Researcher: The target is a nitroreductase family deazaflavin-dependent oxidoreductase from a Thermoleophilaceae bacterium: MEGPLPEVDPASFSSPFVQRMTKVAMSKPGTWFYMNVGARIDPFLMRVSRGRVDSGLGLMPVCVLTVKGAKSGIERRIQLVYFTDDGDPILMASSFGRPKHPAWYHNVKAASSVSLEAGGRSGRYRAVETEGAERERLYELAKQIYAGYGIYEQRASAVGRTVPVLRMK

The starting nanobody, numbered sequentially along its chain, is: QVQLQESGGGLVQAGGSLRLSCAASGSTSSIIAMGWYRQAPGKEREFVAAIRSNGITNYADSVKGRFTISRDNAKNTVYLQMNSLKPEDTAVYYCAVLTIDESVTSYWGQGTQVTVSS

Predicted structure:
Amino acid sequence: MEGPLPEVDPASFSSPFVQRMTKVAMSKPGTWFYMNVGARIDPFLMRVSRGRVDSGLGLMPVCVLTVKGAKSGIERRIQLVYFTDDGDPILMASSFGRPKHPAWYHNVKAASSVSLEAGGRSGRYRAVETEGAERERLYELAKQIYAGYGIYEQRASAVGRTVPVLRMK
Amino acid sequence: QVQLQESGGGLVQAGGSLRLSCAASGSTSSIIAMGWYRQAPGKEREFVAAIRSNGITNYADSVKGRFTISRDNAKNTVYLQMNSLKPEDTAVYYCAVLTIDESVTSYWGQGTQVTVSS
């Protein structure tokens, strides 16, 4: 189904108030919906796992990026953590803090548009690399979903790499 | 790559207890959540419990108050303490691990049978 990806508020993952709200959303009906809807939109995870489970285990907001390899031309499907800001999907090219940006980042920058899928919805997007204060604000929000992004940021910085943060329009 | 080894399943009478363990090996530094799912005969696999790297736990309503998930970070091992077991808890229990690297990936154990006799 075409449409904007489900909204994901990073604050829902970190504070005591947010933890209480997360428990409500992770109640049996909410958990069933998230995992079952996620599983339907993520056939790649079905192939890379030996069971039918959303790769987020019901705890992580994920989308599937579809992009052609800039060199190979082969279509790739990659599952990524995402959240939304002003309705736009936000992606982090952290690559575990390694010295090089992940291949999908280069493929996305080379493409005029890419496909993102989540929550039974899909759309075409153009990547806009954020800078300065906007990039910093968005990265801090990503840490609310997963604090390990802070570790990755430190690793990347130590070798002169700034983790790209992409706004998908 | 992450490899998972479950243990601790078995046969137990209703009202009894079991403790499941799942040890992760390989590229474990990228693990952001570990948890348990179960699948009873003729039913879909269902969520039981999970623990995030920040210590936040989540439980299915059907096991709240009876099951406790915990993690030993030094051993990369997750445990499920199952108390007050009921026949309806009978299932194959699967350990699951979520990793984040360039992408989000889930890994699954082979499963361990838990059978609760009435």
């Amino acid at each position: 189904m075409e449409g904007p990806l489900p909204e994901v508020d990073p604050a829902s993952f970190s504070s005591p108030f947010v933890q209480r709200m997360t428990k409500v959303a992770m109640s049996k009906p909410g958990t069933w919906f998230y995992m079952n809807v996620g599983a339907r939109i993520d056939p790649f995870l079905m192939r890379v796992s030996r069971g039918r489970v959303d790769s987020g285990l019901g705890l992580m907001p994920v989308c599937v990026l579809t992009v052609k390899g800039a060199k190979s031309g082969i279509e790739r499907r990659i599952q990524l953590v995402y959240f939304t800001d002003d309705g736009d999907p936000i992606l982090m090219a952290s690559s575990f803090g390694r010295p090089k940006h992940p291949a999908w980042y280069h493929n996305v920058k080379a493409a005029s548009s890419v496909s993102l899928e989540a929550g039974g919805r899909s759309g075409r997007y153009r990547a806009v690399e954020t800078e300065g204060a906007e990039r910093e604000r968005l990265y801090e929000l990503a840490k609310q979903i997963y604090a390990g992004y802070g570790i990755y940021e430190q690793r990347a910085s130590a070798v002169g790499r700034t983790v790209p943060v992409l706004r998908m329009k | 790559q992450v490899q998972l080894q479950e243990s601790g399943g078995g046969l137990v009478q209703a009202g009894g207890s079991l403790r499941l363990s799942c040890a992760a090996s390989g590229s474990t530094s990228s693990i952001i959540a570990m948890g348990w799912y179960r699948q009873a005969p003729g039913k879909e696999r269902e969520f039981v419990a999970a623990i995030r790297s920040n210590g936040i736990t989540n439980y299915a309503d059907s096991v709240k108050g009876r099951f406790t998930i915990s993690r030993d970070n030094a051993k990369n091992t997750v445990y499920l303490q199952m108390n007050s077991l009921k026949p309806e808890d009978t299932a194959v229990y699967y350990c699951a691990v979520l990793t984040i690297d360039e992408s989000v990936t889930s890994y699954w154990g082979q499963g361990t049978q838990v059978t609760v006799s009435s």

Modeller: All structures and outcomes here are computed predictions, not measurements, and real binding may differ.

Researcher: In the binder's CDR3, S106 grazes target S55. Is the S106W mutant predicted to be the better binder?

Modeller: No, it is predicted worse, so the starting design remains the running best. The mutant has no reliable placement on the target. A rigid indole may be too bulky here.

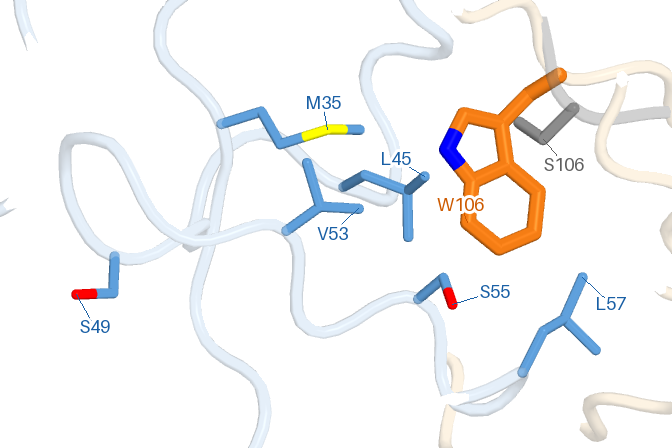
S106W near target V53, S55 and L57, with the old side chain gray, the new one orange and target residues blue. Each close-up shows one of several predicted models, with close polar atoms joined by dashes; a bond that most other predictions lack is treated as absent in the text.

Researcher: Binder S30, in CDR1, rests against target F96. What does S30N do to the strength of the complex?

Modeller: Nothing notable is predicted, so serine stays. Asparagine keeps that contact. As the binder moves, its A33 meets target L59, but its K64 approaches the similarly charged target K23, and the two effects may cancel.

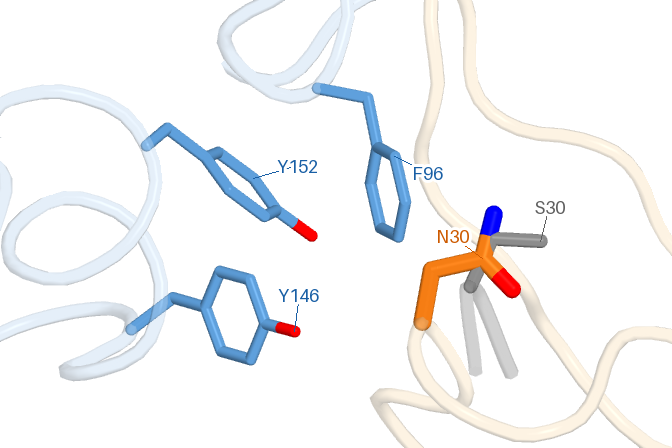
S30N beside target F96, Y146 and Y152.

Researcher: Binder V104, in CDR3, lies against target V62, Q79 and L80, with a backbone-to-backbone hydrogen bond to Q79. Does V104Q bind less well than the running best?

Modeller: Yes, it is expected to bind less well and is dropped. No dependable binding geometry emerges. Valine favors an extended backbone and probably suits this largely hydrophobic strand surface better than a longer, polar glutamine.

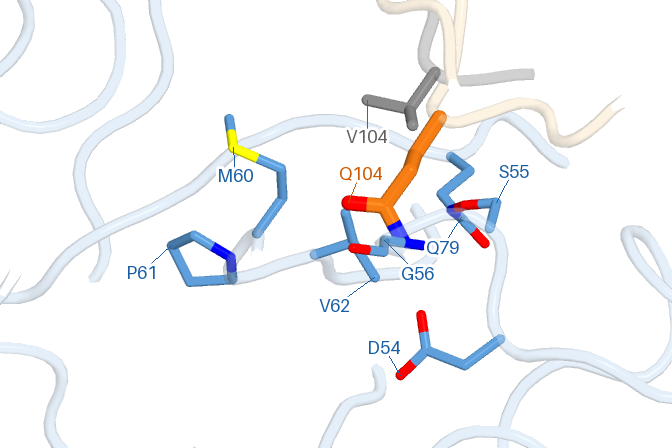
V104Q overlaid on the earlier pose, near target M60, V62 and Q79.

Researcher: Binder S53, in CDR2, just reaches target Y146. Is S53D predicted to bind better?

Modeller: Yes, far better in the prediction, and it becomes the running best. Aspartate still only brushes that tyrosine, but the binder resettles: its F47 meets target P29, its A50 meets target L57, and its R52 hydrogen-bonds to the target I145 backbone. Binder L98 and I100 lose target M60 and Y152, respectively. The benefit seems indirect, perhaps from the carboxylate orienting the neighboring arginine.

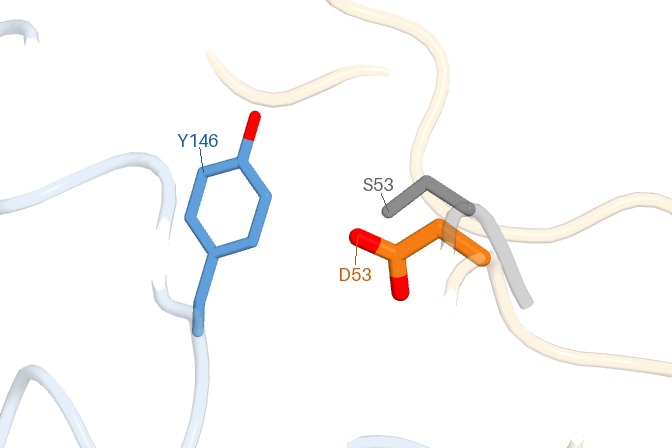
S53D beside target Y146.

Researcher: Binder R52 has that hydrogen bond and touches target L59 and M60. In CDR3, L98 covers target G56 and L57, while binder E102 touches target S95 and P102, forms a salt bridge with target R98 and has a backbone hydrogen bond to target W104. What does R52F+L98F+E102W do to the complex?

Modeller: It greatly weakens predicted binding and is discarded. The binder cannot be placed with confidence. Lost polar interactions and added aromatic bulk are both plausible causes, but no substitution can be singled out.

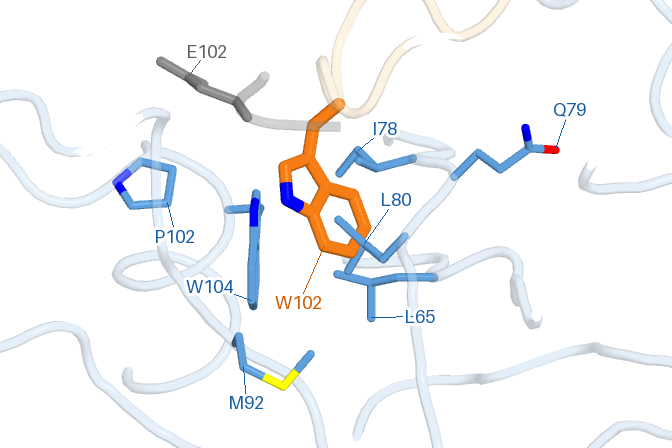
E102W overlaid on the earlier pose, near target L80, P102 and W104.

Researcher: Binder A50, in CDR2, sits against target L57 and L59. Does A50W bind less well than the running best?

Modeller: Yes, far less well as modelled, so alanine stays. Tryptophan keeps only target L59. Binder Y37 and W108 gain contacts with target L57, but binder S30, F47 and R52 lose target F96, P29 and L59, respectively. The large ring probably pushes the surfaces out of register.

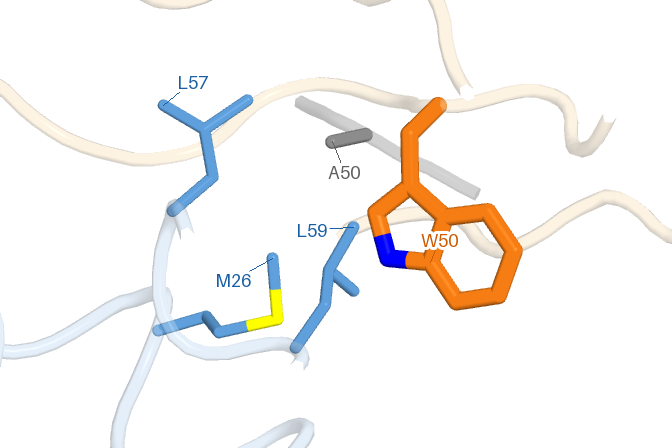
A50W beside target M26, L57 and L59.

Researcher: Binder S29, in CDR1, skims target F96 and Y146, binder D53 skims the same tyrosine, and binder L98 covers target G56 and L57. Is S29G+D53L+L98D predicted to be an improvement?

Modeller: No, it is predicted far worse and is set aside. No credible complex forms. Putting a charge against target L57 and removing the binder's helpful D53 could both hurt, though their effects cannot be separated here.

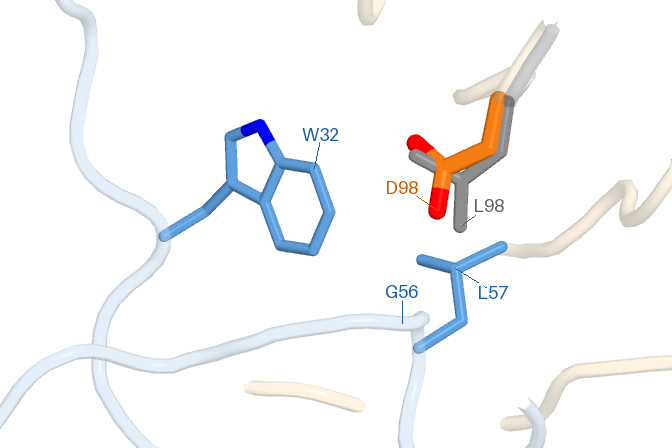
L98D overlaid on the earlier pose, near target W32, G56 and L57.

Researcher: Binder N58, in CDR2, leans on target L59. How does N58H affect the strength of the complex?

Modeller: It is computed to weaken it, so asparagine stays. Histidine keeps the contact and binder L98 regains target M60, but binder F47, A50 and N54 lose target P29, L57 and F13, respectively. Accommodating the ring may displace CDR2.

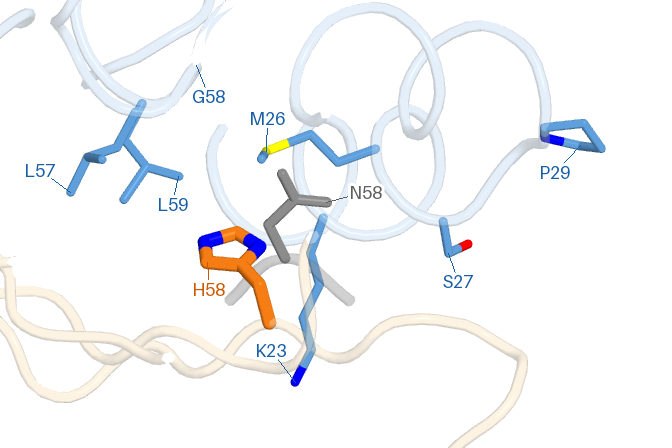
N58H near target M26, P29, G58 and L59.

Researcher: Binder R52 lies along target L59 and M60 and bonds to the target I145 backbone. Does R52K bind less well than the running best?

Modeller: Yes, predicted binding is weaker, and arginine is retained. Lysine preserves those contacts and adds a hydrogen bond to the target F13 backbone. However, binder N54 loses its own bond there as contacts reshuffle. Charge alone seems insufficient, though the local contacts don't explain the decline.

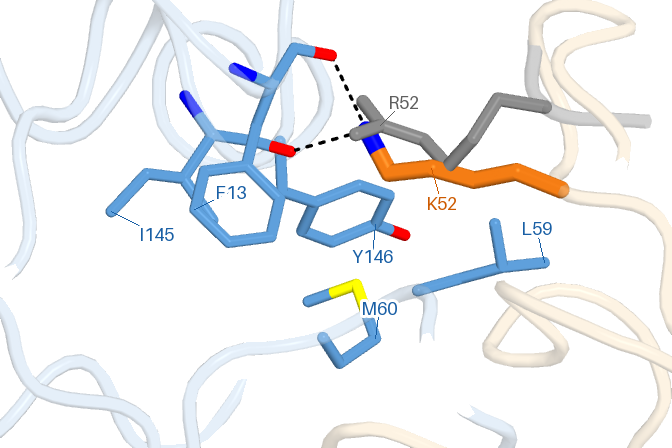
R52K among target F13, L59, M60 and I145.

Researcher: Binder G35, at the end of CDR1, makes faint contact with target L57. Is G35W predicted to be the better binder?

Modeller: No, it is predicted worse and is not kept. Tryptophan reaches target L57 and L59, and binder R45 bonds to target N36, but binder Y37 and A50 come off target L57. The ring probably displaces existing packing around that leucine.

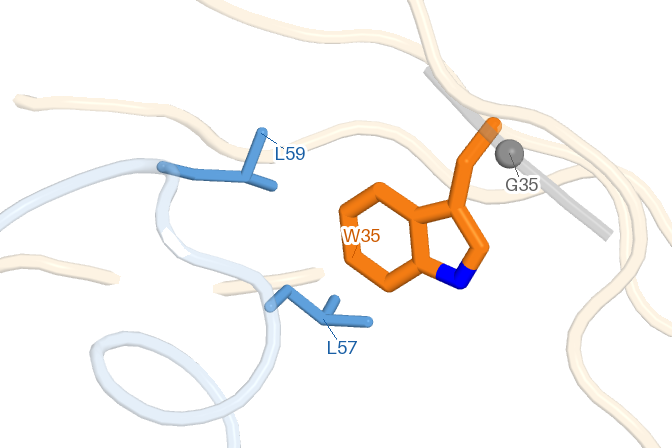
G35W beside target L57 and L59.

Researcher: In CDR2, binder N54 hydrogen-bonds to the target F13 backbone and binder G55 brushes target P16. Binder L98 still covers target G56 and L57. What does N54T+G55D+L98P do to the complex?

Modeller: It sharply weakens the modelled complex and is dropped. Threonine only grazes target T22, aspartate finds no stable partner, and proline keeps just target L57. Binder I56 also leaves target S15 and P16. Removing a glycine and adding a proline could distort both loops, but the cause isn't isolated.

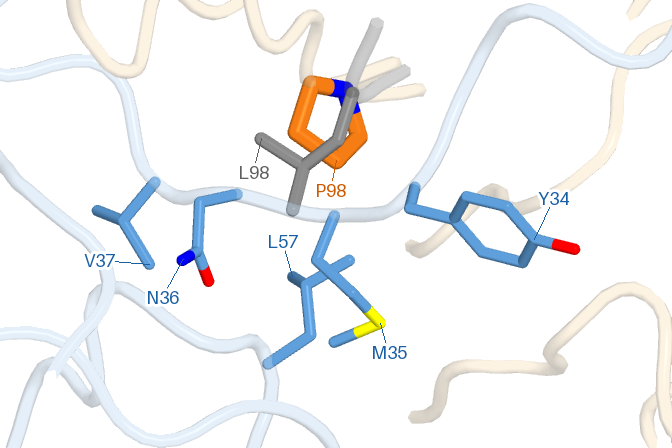
L98P near target M35, N36 and L57, with the old binder overlaid on the new pose.

Researcher: Binder D53 has only its light contact with target Y146. Does D53G bind less well than the running best?

Modeller: Yes, far less well in the prediction, so aspartate stays. Glycine makes no lasting contact, and binder F47, N54 and I56 lose target P29, F13 and S15, respectively. This supports the idea that aspartate helps organize CDR2 despite touching little itself.

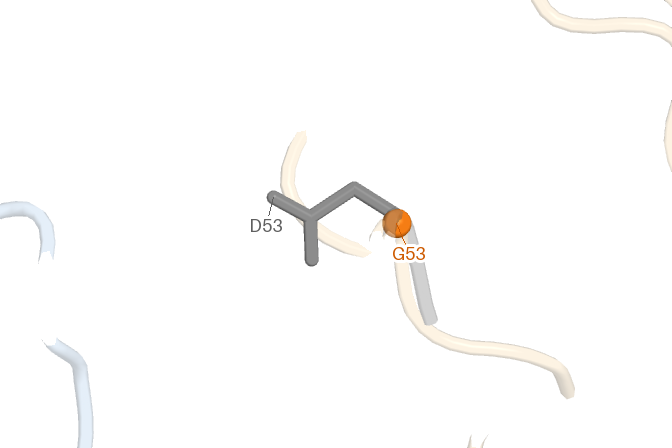
D53G with the old binder overlaid on the new pose and no target residue near enough to draw.

Researcher: In CDR3, binder D101 and E102 both form salt bridges with target R98, while binder S103 skims target I78, Q79 and L80. Is D101F+E102Q+S103L predicted to bind better?

Modeller: No, it is predicted far worse, and the running best stands. Its position on the target is unresolved. Removing both acidic partners of target R98 is a likely cause, although the new hydrophobic bulk may contribute.

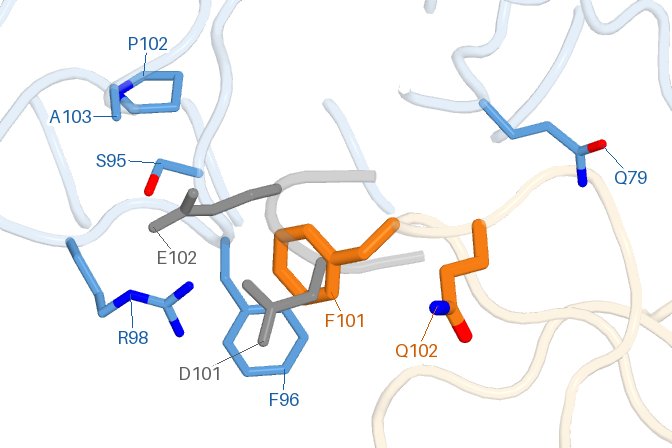
D101F+E102Q overlaid on the earlier pose, near target S95, R98 and P102.

Researcher: Binder N54 bonds to the target F13 backbone. What does N54D do to the strength of the complex?

Modeller: It is predicted to strengthen it, and this becomes the running best. The new aspartate has no consistent target contact, and binder F47 and I56 lose some packing. Yet binder R52 and N58 gain hydrogen bonds to the backbones of target L59 and G58, and binder D53 gains one to target Y146. Releasing the old bond may let CDR2 settle more favorably.

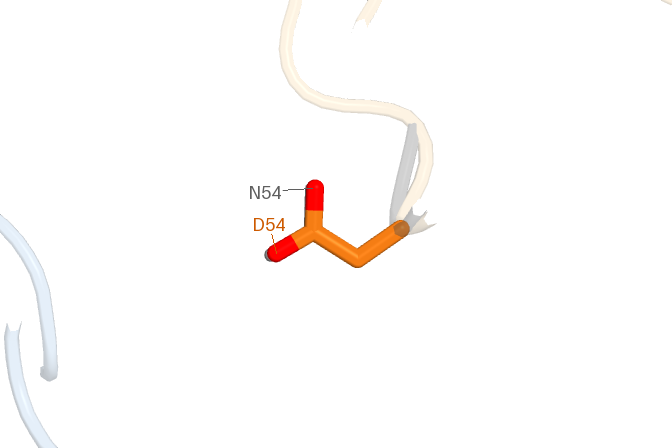
N54D with the old binder overlaid on the new pose and no target residue within drawing range.

Researcher: Binder I32, in CDR1, contacts target M60 and Y146. Binder S103 skims target I78 through L80, and binder S106 now brushes target D54. Does I32V+S103N+S106Y bind less well than the running best?

Modeller: No, it is expected to bind better, and all three substitutions carry forward. Valine keeps only target Y146, and asparagine settles against target I78. Tyrosine lies across target D54, G56, L57 and Q79, hydrogen-bonding to Q79 and the backbones of D54 and G56. Its hydroxyl may suit this partly polar site, which tryptophan apparently does not, but the gain belongs to the set.

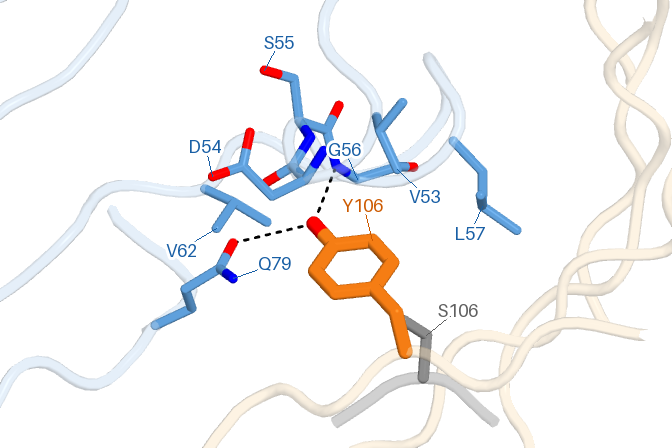
S106Y among target D54, G56, L57 and Q79.

Researcher: Binder G35 still just reaches target L57. Is G35V predicted to be the better binder here?

Modeller: No, it is predicted far worse, so glycine stays. There is no trustworthy bound arrangement. Together with G35W, this suggests that target L57 needs the room glycine leaves, or that the binder's own fold does.

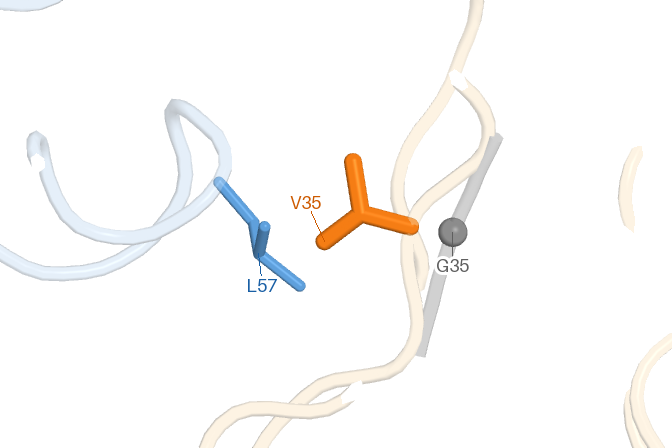
G35V overlaid on the earlier pose, beside target L57.

Researcher: Binder Y106 has its network with target D54, G56, L57 and Q79. What does Y106T do to the strength of the complex?

Modeller: Nothing notable in the prediction, and tyrosine is retained. Threonine only grazes target D54, L57 and Q79, while binder A96 replaces binder Y37 against target L57. The tyrosine's hydrogen bonds therefore seem dispensable. The earlier gain may come from I32V or S103N, or from something both tyrosine and threonine offer over serine.

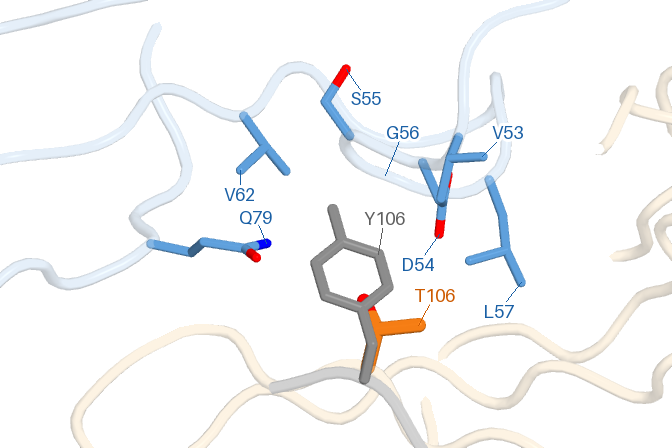
Y106T among target D54, G56, L57 and Q79.

Researcher: Which design is best overall?

Modeller: The I32V+S53D+N54D+S103N+S106Y mutant, which is predicted to bind far better than the start and has a confidently modelled interface: QVQLQESGGGLVQAGGSLRLSCAASGSTSSIVAMGWYRQAPGKEREFVAAIRDDGITNYADSVKGRFTISRDNAKNTVYLQMNSLKPEDTAVYYCAVLTIDENVTYYWGQGTQVTVSS

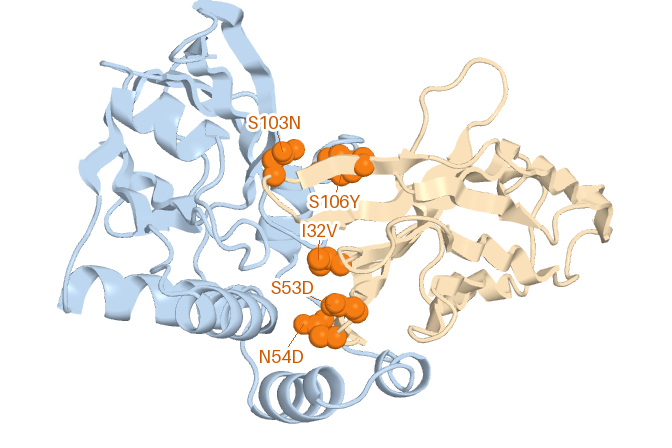
The final complex, with the target pale blue, the binder pale orange and side chains that differ from the start as orange spheres.

Researcher: What does this target want from a binder?

Modeller: The predictions favor a close, uncrowded fit around target L57 and L59, with glycine at binder position 35, alanine at 50, and hydrophobic packing from binder Y37 and L98. In CDR2 they favor R52 and N58, which bond to the target backbone, and aspartates at 53 and 54, which seem to help seat the loop near target Y146.

In CDR3 they favor V104 against the strand around target Q79 and, judging from combined substitutions, acidic residues at 101 and 102 near target R98. Binder position 30 accepts serine or asparagine, and 106 accepts tyrosine or threonine.

They disfavor added bulk at binder positions 35 and 50, lysine at 52, glycine at 53, histidine at 58, glutamine at 104 and tryptophan at 106. Replacing binder L98 also looks risky, though it never changes alone.